The target was FaeA-like protein, possibly a single domain of it, and the binder was a helical minibinder of 94 residues.

Target sequence: MGEDSKPGPTPRVSDDEIIDLFRDTDDPVLSTAEVAEQVPLKRRATYNRLRSLADEGRLESKQIGGRNTVWWLAESEKLQPQSFVE

Starting binder sequence: SRAERLLRRIIRLERRIERRRRRLAAELGGPEDVEVEPTVEEEIEKLRLMKAYLALSREEKEELKRMAHRIARRQPDVYMFYRDLEREARRRFQ

Computed backbone of the complex, before any changes:
Amino acid sequence: MGEDSKPGPTPRVSDDEIIDLFRDTDDPVLSTAEVAEQVPLKRRATYNRLRSLADEGRLESKQIGGRNTVWWLAESEKLQPQSFVE
Amino acid sequence: SRAERLLRRIIRLERRIERRRRRLAAELGGPEDVEVEPTVEEEIEKLRLMKAYLALSREEKEELKRMAHRIARRQPDVYMFYRDLEREARRRFQ
């Protein structure tokens, strides 16, 4: 009854799983290193994924200290407004 | 409050360090990714701030955290500096 699906390249973490880190944290921002500690990606790959999410408008970012970036949820990824205004 | 005074000192030190970094970056003609080593004076003040942090009561530490969280997205460089200082204080003096 069970089917073995063929293995293929599987993302080691989905975009939604990354976004959920930001939803689940008490920290108002996360650095690239902090995200990398929580996902199965190295720092460069983590940065690239976070940058892609920010380019899509799902995260905001700011570069600090020249070489470090911090990230946080874009407003569109937070709770939806309760009122709908045309 | 002691938490408010400590946050102001943390902000002043971070701003002093960042001004020096930007000046050096400008002198090198370029990249905003210049890293700088702290001066002796900056290290001494950082140690004083770490000790002041550890002397705060639990309630004062929570007040400081709340204030730092409120500015984190507007001034994330200040927030990260505070967080690094807090973590270093715990690591060095536990």

The site on the target included a loop running through Asp26, Asp27, Pro28 and Val29, with Glu34 on a nearby helix. It continued across strands carrying Lys62, Ile64, Arg67, Val70 and Trp72, and took in the turn at Gly65 and Gly66 and the helical residue Lys78. Every structure and outcome here came from computational prediction, and none was measured in an experiment.

In the starting design, the binder's third helix laid His69 and Ala72 against target Pro28, and Arg73 against target Trp72. From the fourth helix, Pro76, Asp77 and Met80 covered the strand surface around target Ile64, Tyr79 met the target's Asp27 loop, and Arg83 and Arg87 paired with acidic target side chains. Asp33, in a binder loop, formed a salt bridge with target Arg67. Each mutant was made from the best design so far and compared with it.

The first mutant, A89G, was predicted to bind more tightly than the starting design. Position 89 lay in the binder's fourth helix, and neither alanine nor glycine made a lasting contact with the target there. Glycine generally loosens a helix, but the contacts offered no explanation for the gain. The change was carried forward.

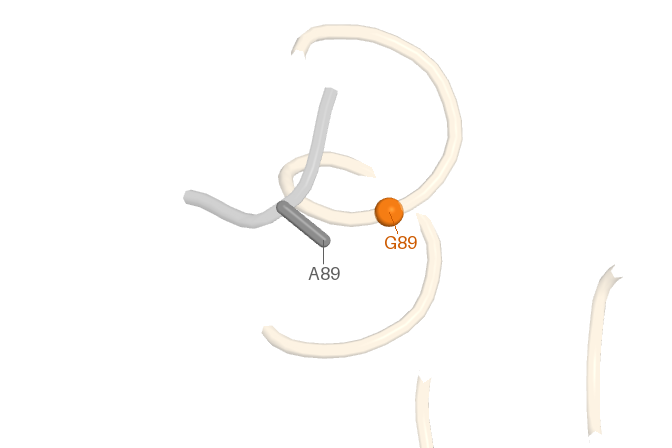
Close-up of A89G, with the old side chain in gray and the new in orange; target residues, blue in the close-ups, were too distant to be drawn here. Only one of the repeated predictions is pictured each time, with dashes for its possible hydrogen bonds; only those that persist from model to model count as bonds in the text.

With E35Q, predicted affinity stayed about the same. This binder loop residue had no stable contact with the target as glutamate or as glutamine, so its negative charge seemed to matter little in this design. Glu35 was retained.

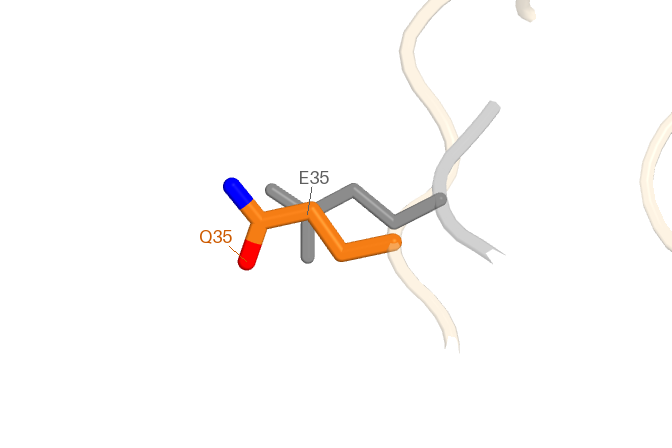
The E35Q change, with no target residue near enough to draw.

E32D+R73F made the modelled interaction weaker. In the binder loop, Glu32 had only grazed target Gly66, and the shorter Asp32 was similarly marginal near Gln63 and Gly66. In the third helix, Arg73 had rested on target Trp72, close to the like charge of target Lys78. Phe73 removed that charge and lay against target Pro28, Val29 and Trp72. The added nonpolar contact brought no net benefit, although this mutant alone could not show which change was responsible. Both were dropped.

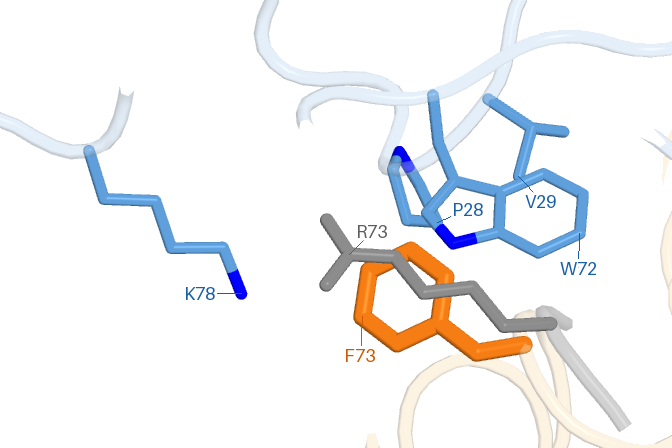
R73F beside target Pro28, Val29, Trp72 and Lys78.

The mutant E18K+R74T was predicted to bind about as tightly as the best design so far. Glu18, in the binder's first helix, had brushed target Gly65, and Lys18 made no regular contact. At position 74 in the third helix, both arginine and threonine hydrogen-bonded to target Lys62 through the backbone. A bond of that kind can survive a new side chain, which probably explained the tolerance. Neither change was kept.

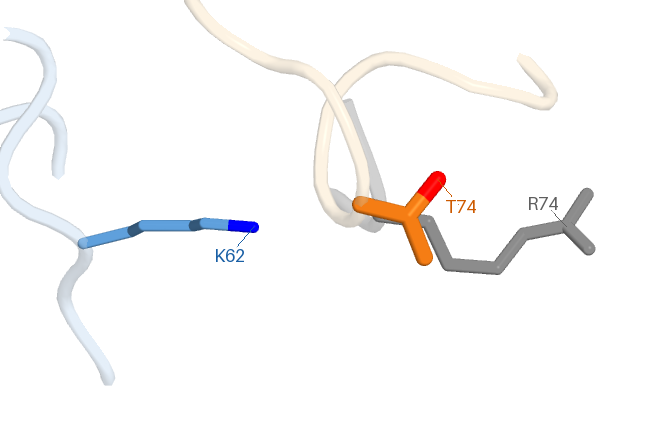
R74T shown with target Lys62.

Predicted affinity decreased with K65L. Lys65, in the binder's third helix, had formed a salt bridge with target Asp26, whereas leucine, shorter and uncharged, found no steady partner. Binder Tyr79 gained contact with target Asp27, but this evidently did not compensate. The acidic edge of the site appeared to favor a positive side chain, and Lys65 stayed.

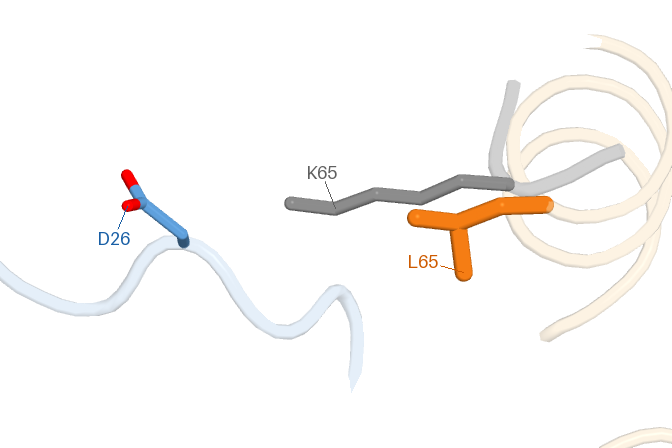
K65L shown with target Asp26.

R73F on its own was predicted to bind more weakly. The model could not place this mutant on the target with confidence, so there were no reliable Phe73 contacts to compare with those of Arg73 near target Trp72 and Lys78. The result suggested that phenylalanine could account for the earlier loss with E32D+R73F, and that replacing the positive charge with a rigid aromatic ring did not suit this spot. The change was discarded.

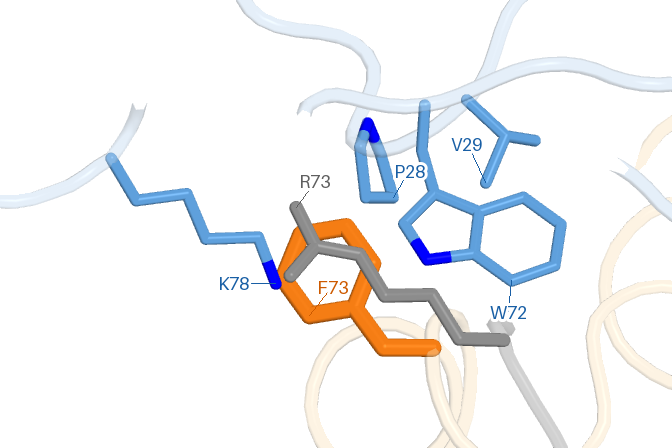
The single change R73F, with target Pro28, Val29, Trp72 and Lys78.

The modelled interaction got stronger with L47E. Position 47 belonged to the binder's second helix and had no persistent contact with the target before or after. An effect on the binder's own fold or overall charge was conceivable, but nothing in the contacts accounted for the result. This mutant, carrying A89G+L47E, became the best design so far.

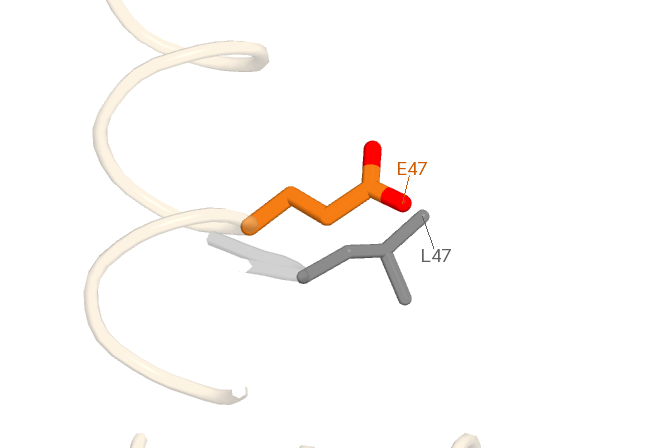
The L47E change, with no target residue within drawing distance.

R73Q increased predicted affinity. In this design, binder Arg73 had donated a hydrogen bond to the backbone of target Pro28 and leaned on Trp72, while still holding its positive charge near Lys78. Gln73 preserved the Pro28 and Trp72 contacts and formed a hydrogen bond with Lys78. A neutral amide can donate through its nitrogen and accept through its oxygen, so glutamine probably turned a repulsion into an attraction without giving up what arginine had provided. The change was carried forward.

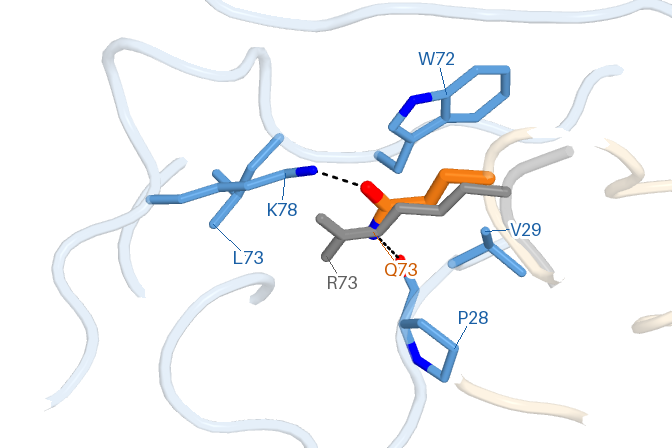
R73Q among target Pro28, Val29, Trp72, Leu73 and Lys78.

H69W left the modelled interaction essentially unchanged. His69, in the binder's third helix, had sat against target Pro28, and the larger tryptophan spread over Asp26 and Asp27 as well. The extra surface it covered was charged, and perhaps offered little to a mostly nonpolar ring. His69 was retained.

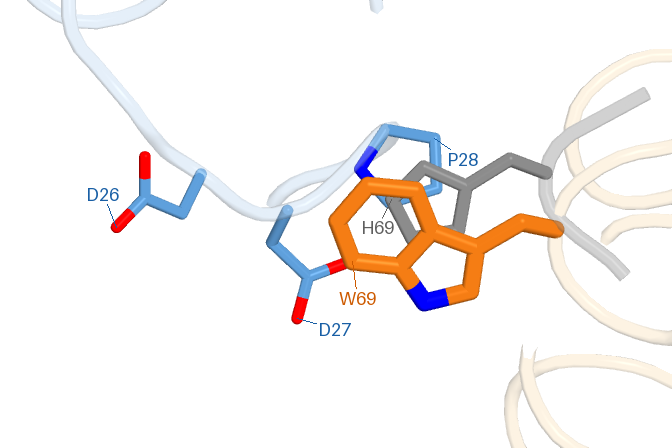
H69W beside target Asp26, Asp27 and Pro28.

The mutant E32R+D33G was predicted to bind more tightly. Both binder loop positions actually lost contact. Glu32 had skimmed target Gln63, Gly65, Gly66 and Arg67, while Arg32 had no consistent partner; Asp33 had lain against target Arg67, while Gly33 only just reached Gly66. Nearby, however, binder Glu35 gained hydrogen bonds to the backbone of target Gly66 and Arg67. A more flexible or less acidic loop may have settled into a shape that allowed those bonds. Neither change was tested alone, so the gain belonged to the pair, and both were kept.

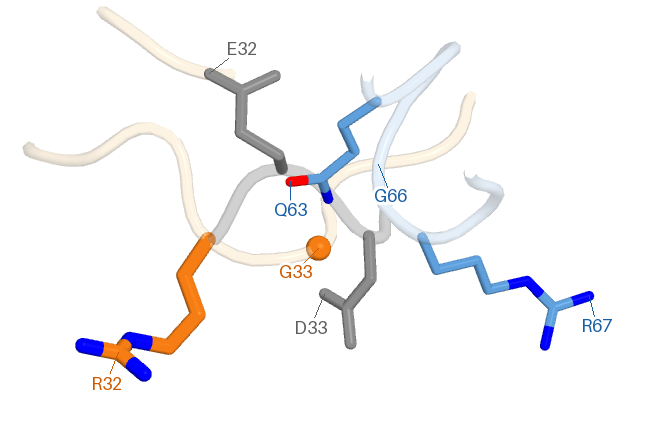
E32R+D33G with target Gln63, Gly66 and Arg67.

R21Q weakened the modelled interaction. Arg21 had reached from the binder's first helix to lie against target Gly65, and the shorter glutamine did not hold that contact. Binder Glu35 also lost its hydrogen bond to the backbone of target Arg67. The long arginine side chain may therefore have helped to seat the target's glycine turn against the binder loop. Arg21 stayed.

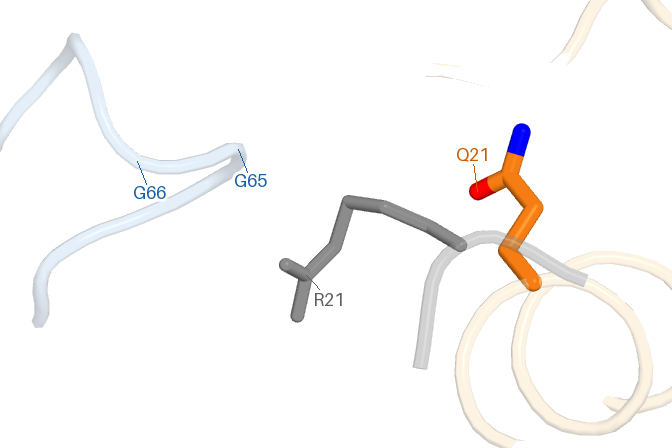
R21Q near target Gly65 and Gly66.

Predicted affinity decreased sharply with E35Q+Q73S. Binder Gln35 lost the hydrogen bonds that glutamate had made to the backbone of target Gly66 and Arg67, and merely grazed Gly65. Binder Ser73 still touched target Trp72 but bonded to neither Pro28 nor Lys78. Contacts of binder Pro76 with target Val70 and of binder Tyr79 with target Asp27 also disappeared. E35Q had been neutral earlier, but that was before Glu35 engaged the target, so either change could have contributed here. Both were rejected.

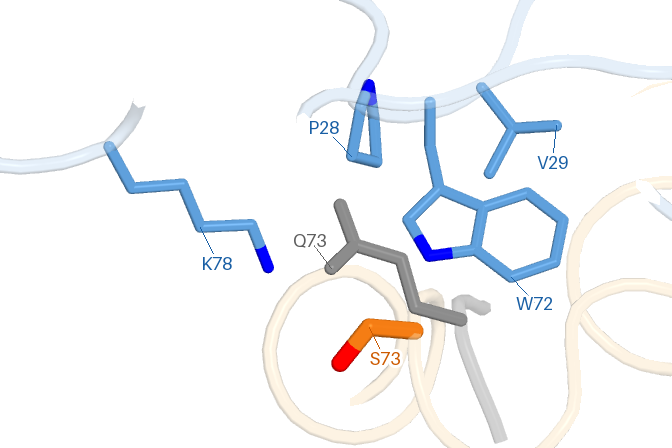
Q73S with target Pro28, Val29, Trp72 and Lys78.

The reversion Q73R was predicted to bind more weakly. Arginine kept the hydrogen bond to the backbone of target Pro28 and the contact with Trp72, but the hydrogen bond to target Lys78 gave way to neighboring positive charges. This mirrored R73Q and supported the same electrostatic explanation, now with the altered binder loop in place. Gln73 was retained.

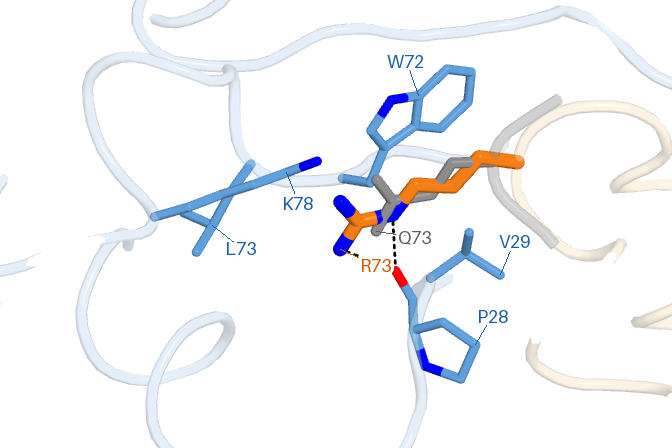
Q73R among target Pro28, Val29, Trp72, Leu73 and Lys78.

With Q73A, the modelled interaction got much weaker. Alanine still met target Trp72, but its methyl group could not hydrogen-bond to Pro28 or Lys78. Binder Glu35 lost its bond to target Arg67 and binder Tyr79 lost its packing against target Asp27, although a backbone hydrogen bond appeared between binder Gly33 and target Gly66. Alanine fared worse than arginine, suggesting that avoiding the positive charge was not enough, and that position 73 needed a polar group on a side chain long enough to reach its partners. The change was dropped.

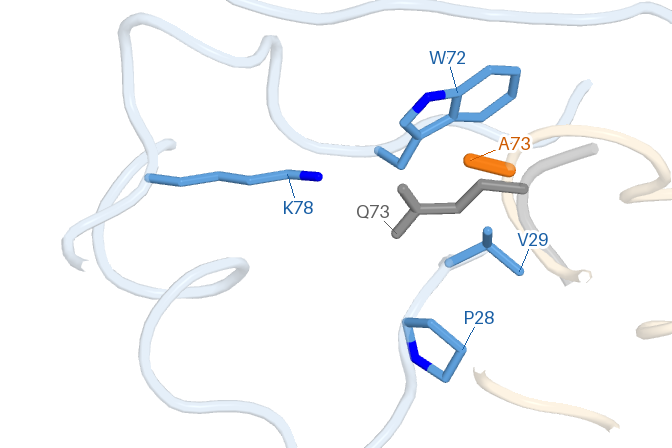
Q73A beside target Pro28, Val29, Trp72 and Lys78.

Y79F+R87Q, both in the binder's fourth helix, lowered predicted affinity. Phe79 remained against target Pro28 and Val29 but, lacking the tyrosine hydroxyl, lost the hydrogen bond and the contact with Asp27. Gln87 gave up the salt bridge to target Glu34, and binder Arg83 no longer lay closely against Asp27. Both changes removed polar links to the acidic part of the site, and their shares could not be separated in this mutant. Neither was kept.

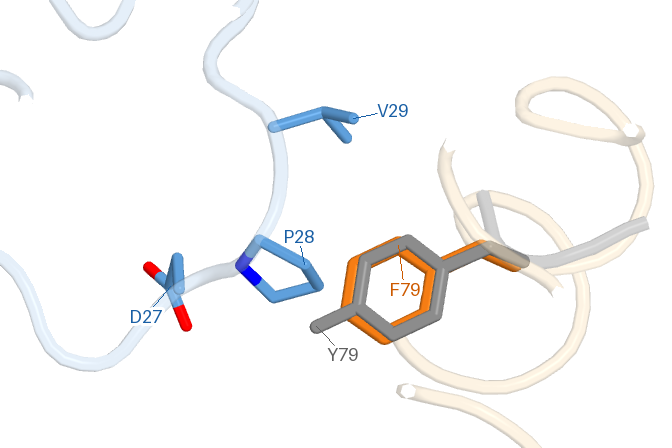
Y79F with target Asp27, Pro28 and Val29.

R87Y made no appreciable difference to predicted affinity. The salt bridge from binder Arg87 to target Glu34 was lost, and tyrosine established nothing in its place. That bridge seemed dispensable, possibly because binder Arg83 also paired with Glu34. By inference, Y79F was the likelier cause of the preceding loss, though it was never tested alone and the replacements at position 87 differed. Arg87 stayed.

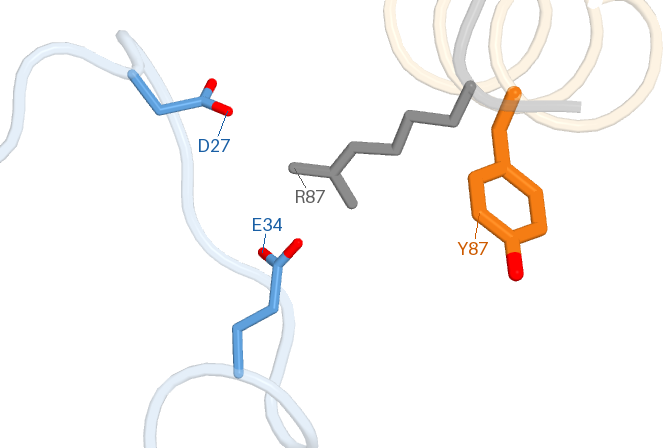
R87Y shown with target Asp27 and Glu34.

The mutant R21Q+P76I was predicted to bind far more weakly. As before, binder Gln21 lost touch with target Gly65, and binder Glu35 lost its bond to target Arg67. Pro76, at the start of the binder's fourth helix, had nestled against target Lys62, Val70 and Trp72; isoleucine kept Lys62 and Trp72 but traded Val70 for Ile64. Binder Arg83 also lost its packing against target Asp27. The drop exceeded that of R21Q alone, suggesting that the bulkier, branched isoleucine added a cost, perhaps by shifting the helix. Both changes were discarded.

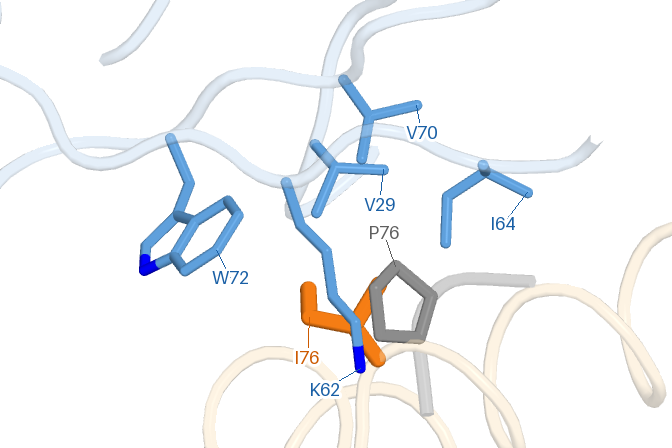
P76I among target Val29, Lys62, Ile64, Val70 and Trp72.

P76A left predicted affinity about where it was. Alanine made only glancing contact with target Lys62, Ile64 and Val70, in place of proline's closer fit. Meanwhile, hydrogen bonds appeared between the backbones of binder Gly33 and target Gly66, between binder Gln73 and target Trp72, and between the backbone of binder Arg74 and target Lys62. These may have offset the lost packing, so a small residue seemed acceptable here. Pro76 was retained.

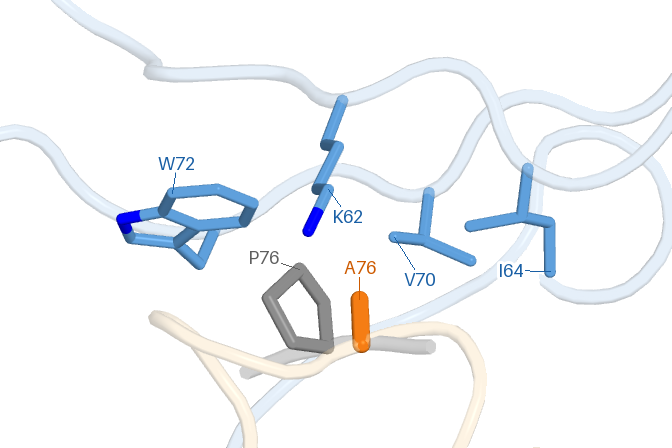
P76A with target Lys62, Ile64, Val70 and Trp72.

The best design overall carried E32R+D33G+L47E+R73Q+A89G. It was predicted to bind far more tightly than the starting design, and its interface was modelled with confidence.

Final binder sequence: SRAERLLRRIIRLERRIERRRRRLAAELGGPRGVEVEPTVEEEIEKERLMKAYLALSREEKEELKRMAHRIAQRQPDVYMFYRDLEREGRRRFQ

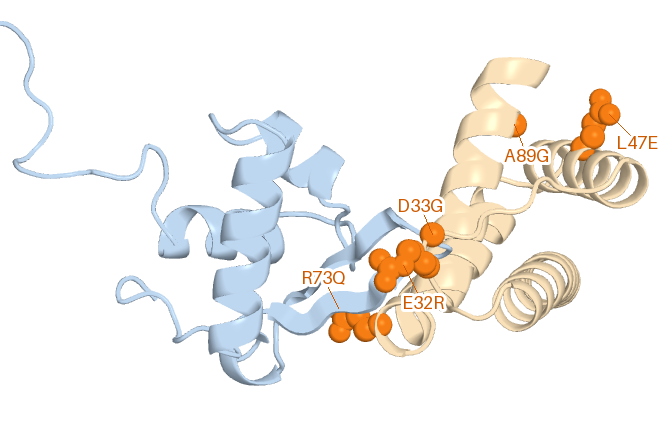
The whole final complex, with the target in pale blue, the binder in pale orange and the side chains that differ from the start as orange spheres.

The clearest preference in the predictions was at binder position 73. They favored glutamine, a neutral polar side chain that could lie on target Trp72 while hydrogen-bonding to both the Pro28 backbone and Lys78. Along the target's acidic loop, they favored a positive residue at binder position 65, opposite Asp26, and probably a tyrosine at 79, with its hydroxyl on Asp27 and its ring over Pro28 and Val29. At the target's glycine turn, they favored Arg21 against Gly65 and a binder loop, here carrying Arg32 and Gly33, that let Glu35 bond to the backbone of Gly66 and Arg67. Binder Glu47 and Gly89 also helped in the model, for reasons the contacts did not reveal.

Other parts of the final interface were never varied, so their importance remained untested: binder Ala72 on target Pro28, Asp77 with target Lys62 and Ile64, Met80 over target Ile64 and Val70, and Arg83 paired with target Asp27 and Glu34. Binder position 76 accepted a compact proline or alanine, a larger ring at 69 added nothing evident, and the salt bridge from 87 could be spared. The predictions favored avoiding phenylalanine, a positive charge or a very short side chain at 73, the loss of Lys65 or Arg21, and, less certainly, a bulky branched residue at 76 or removal of the hydroxyl at 79.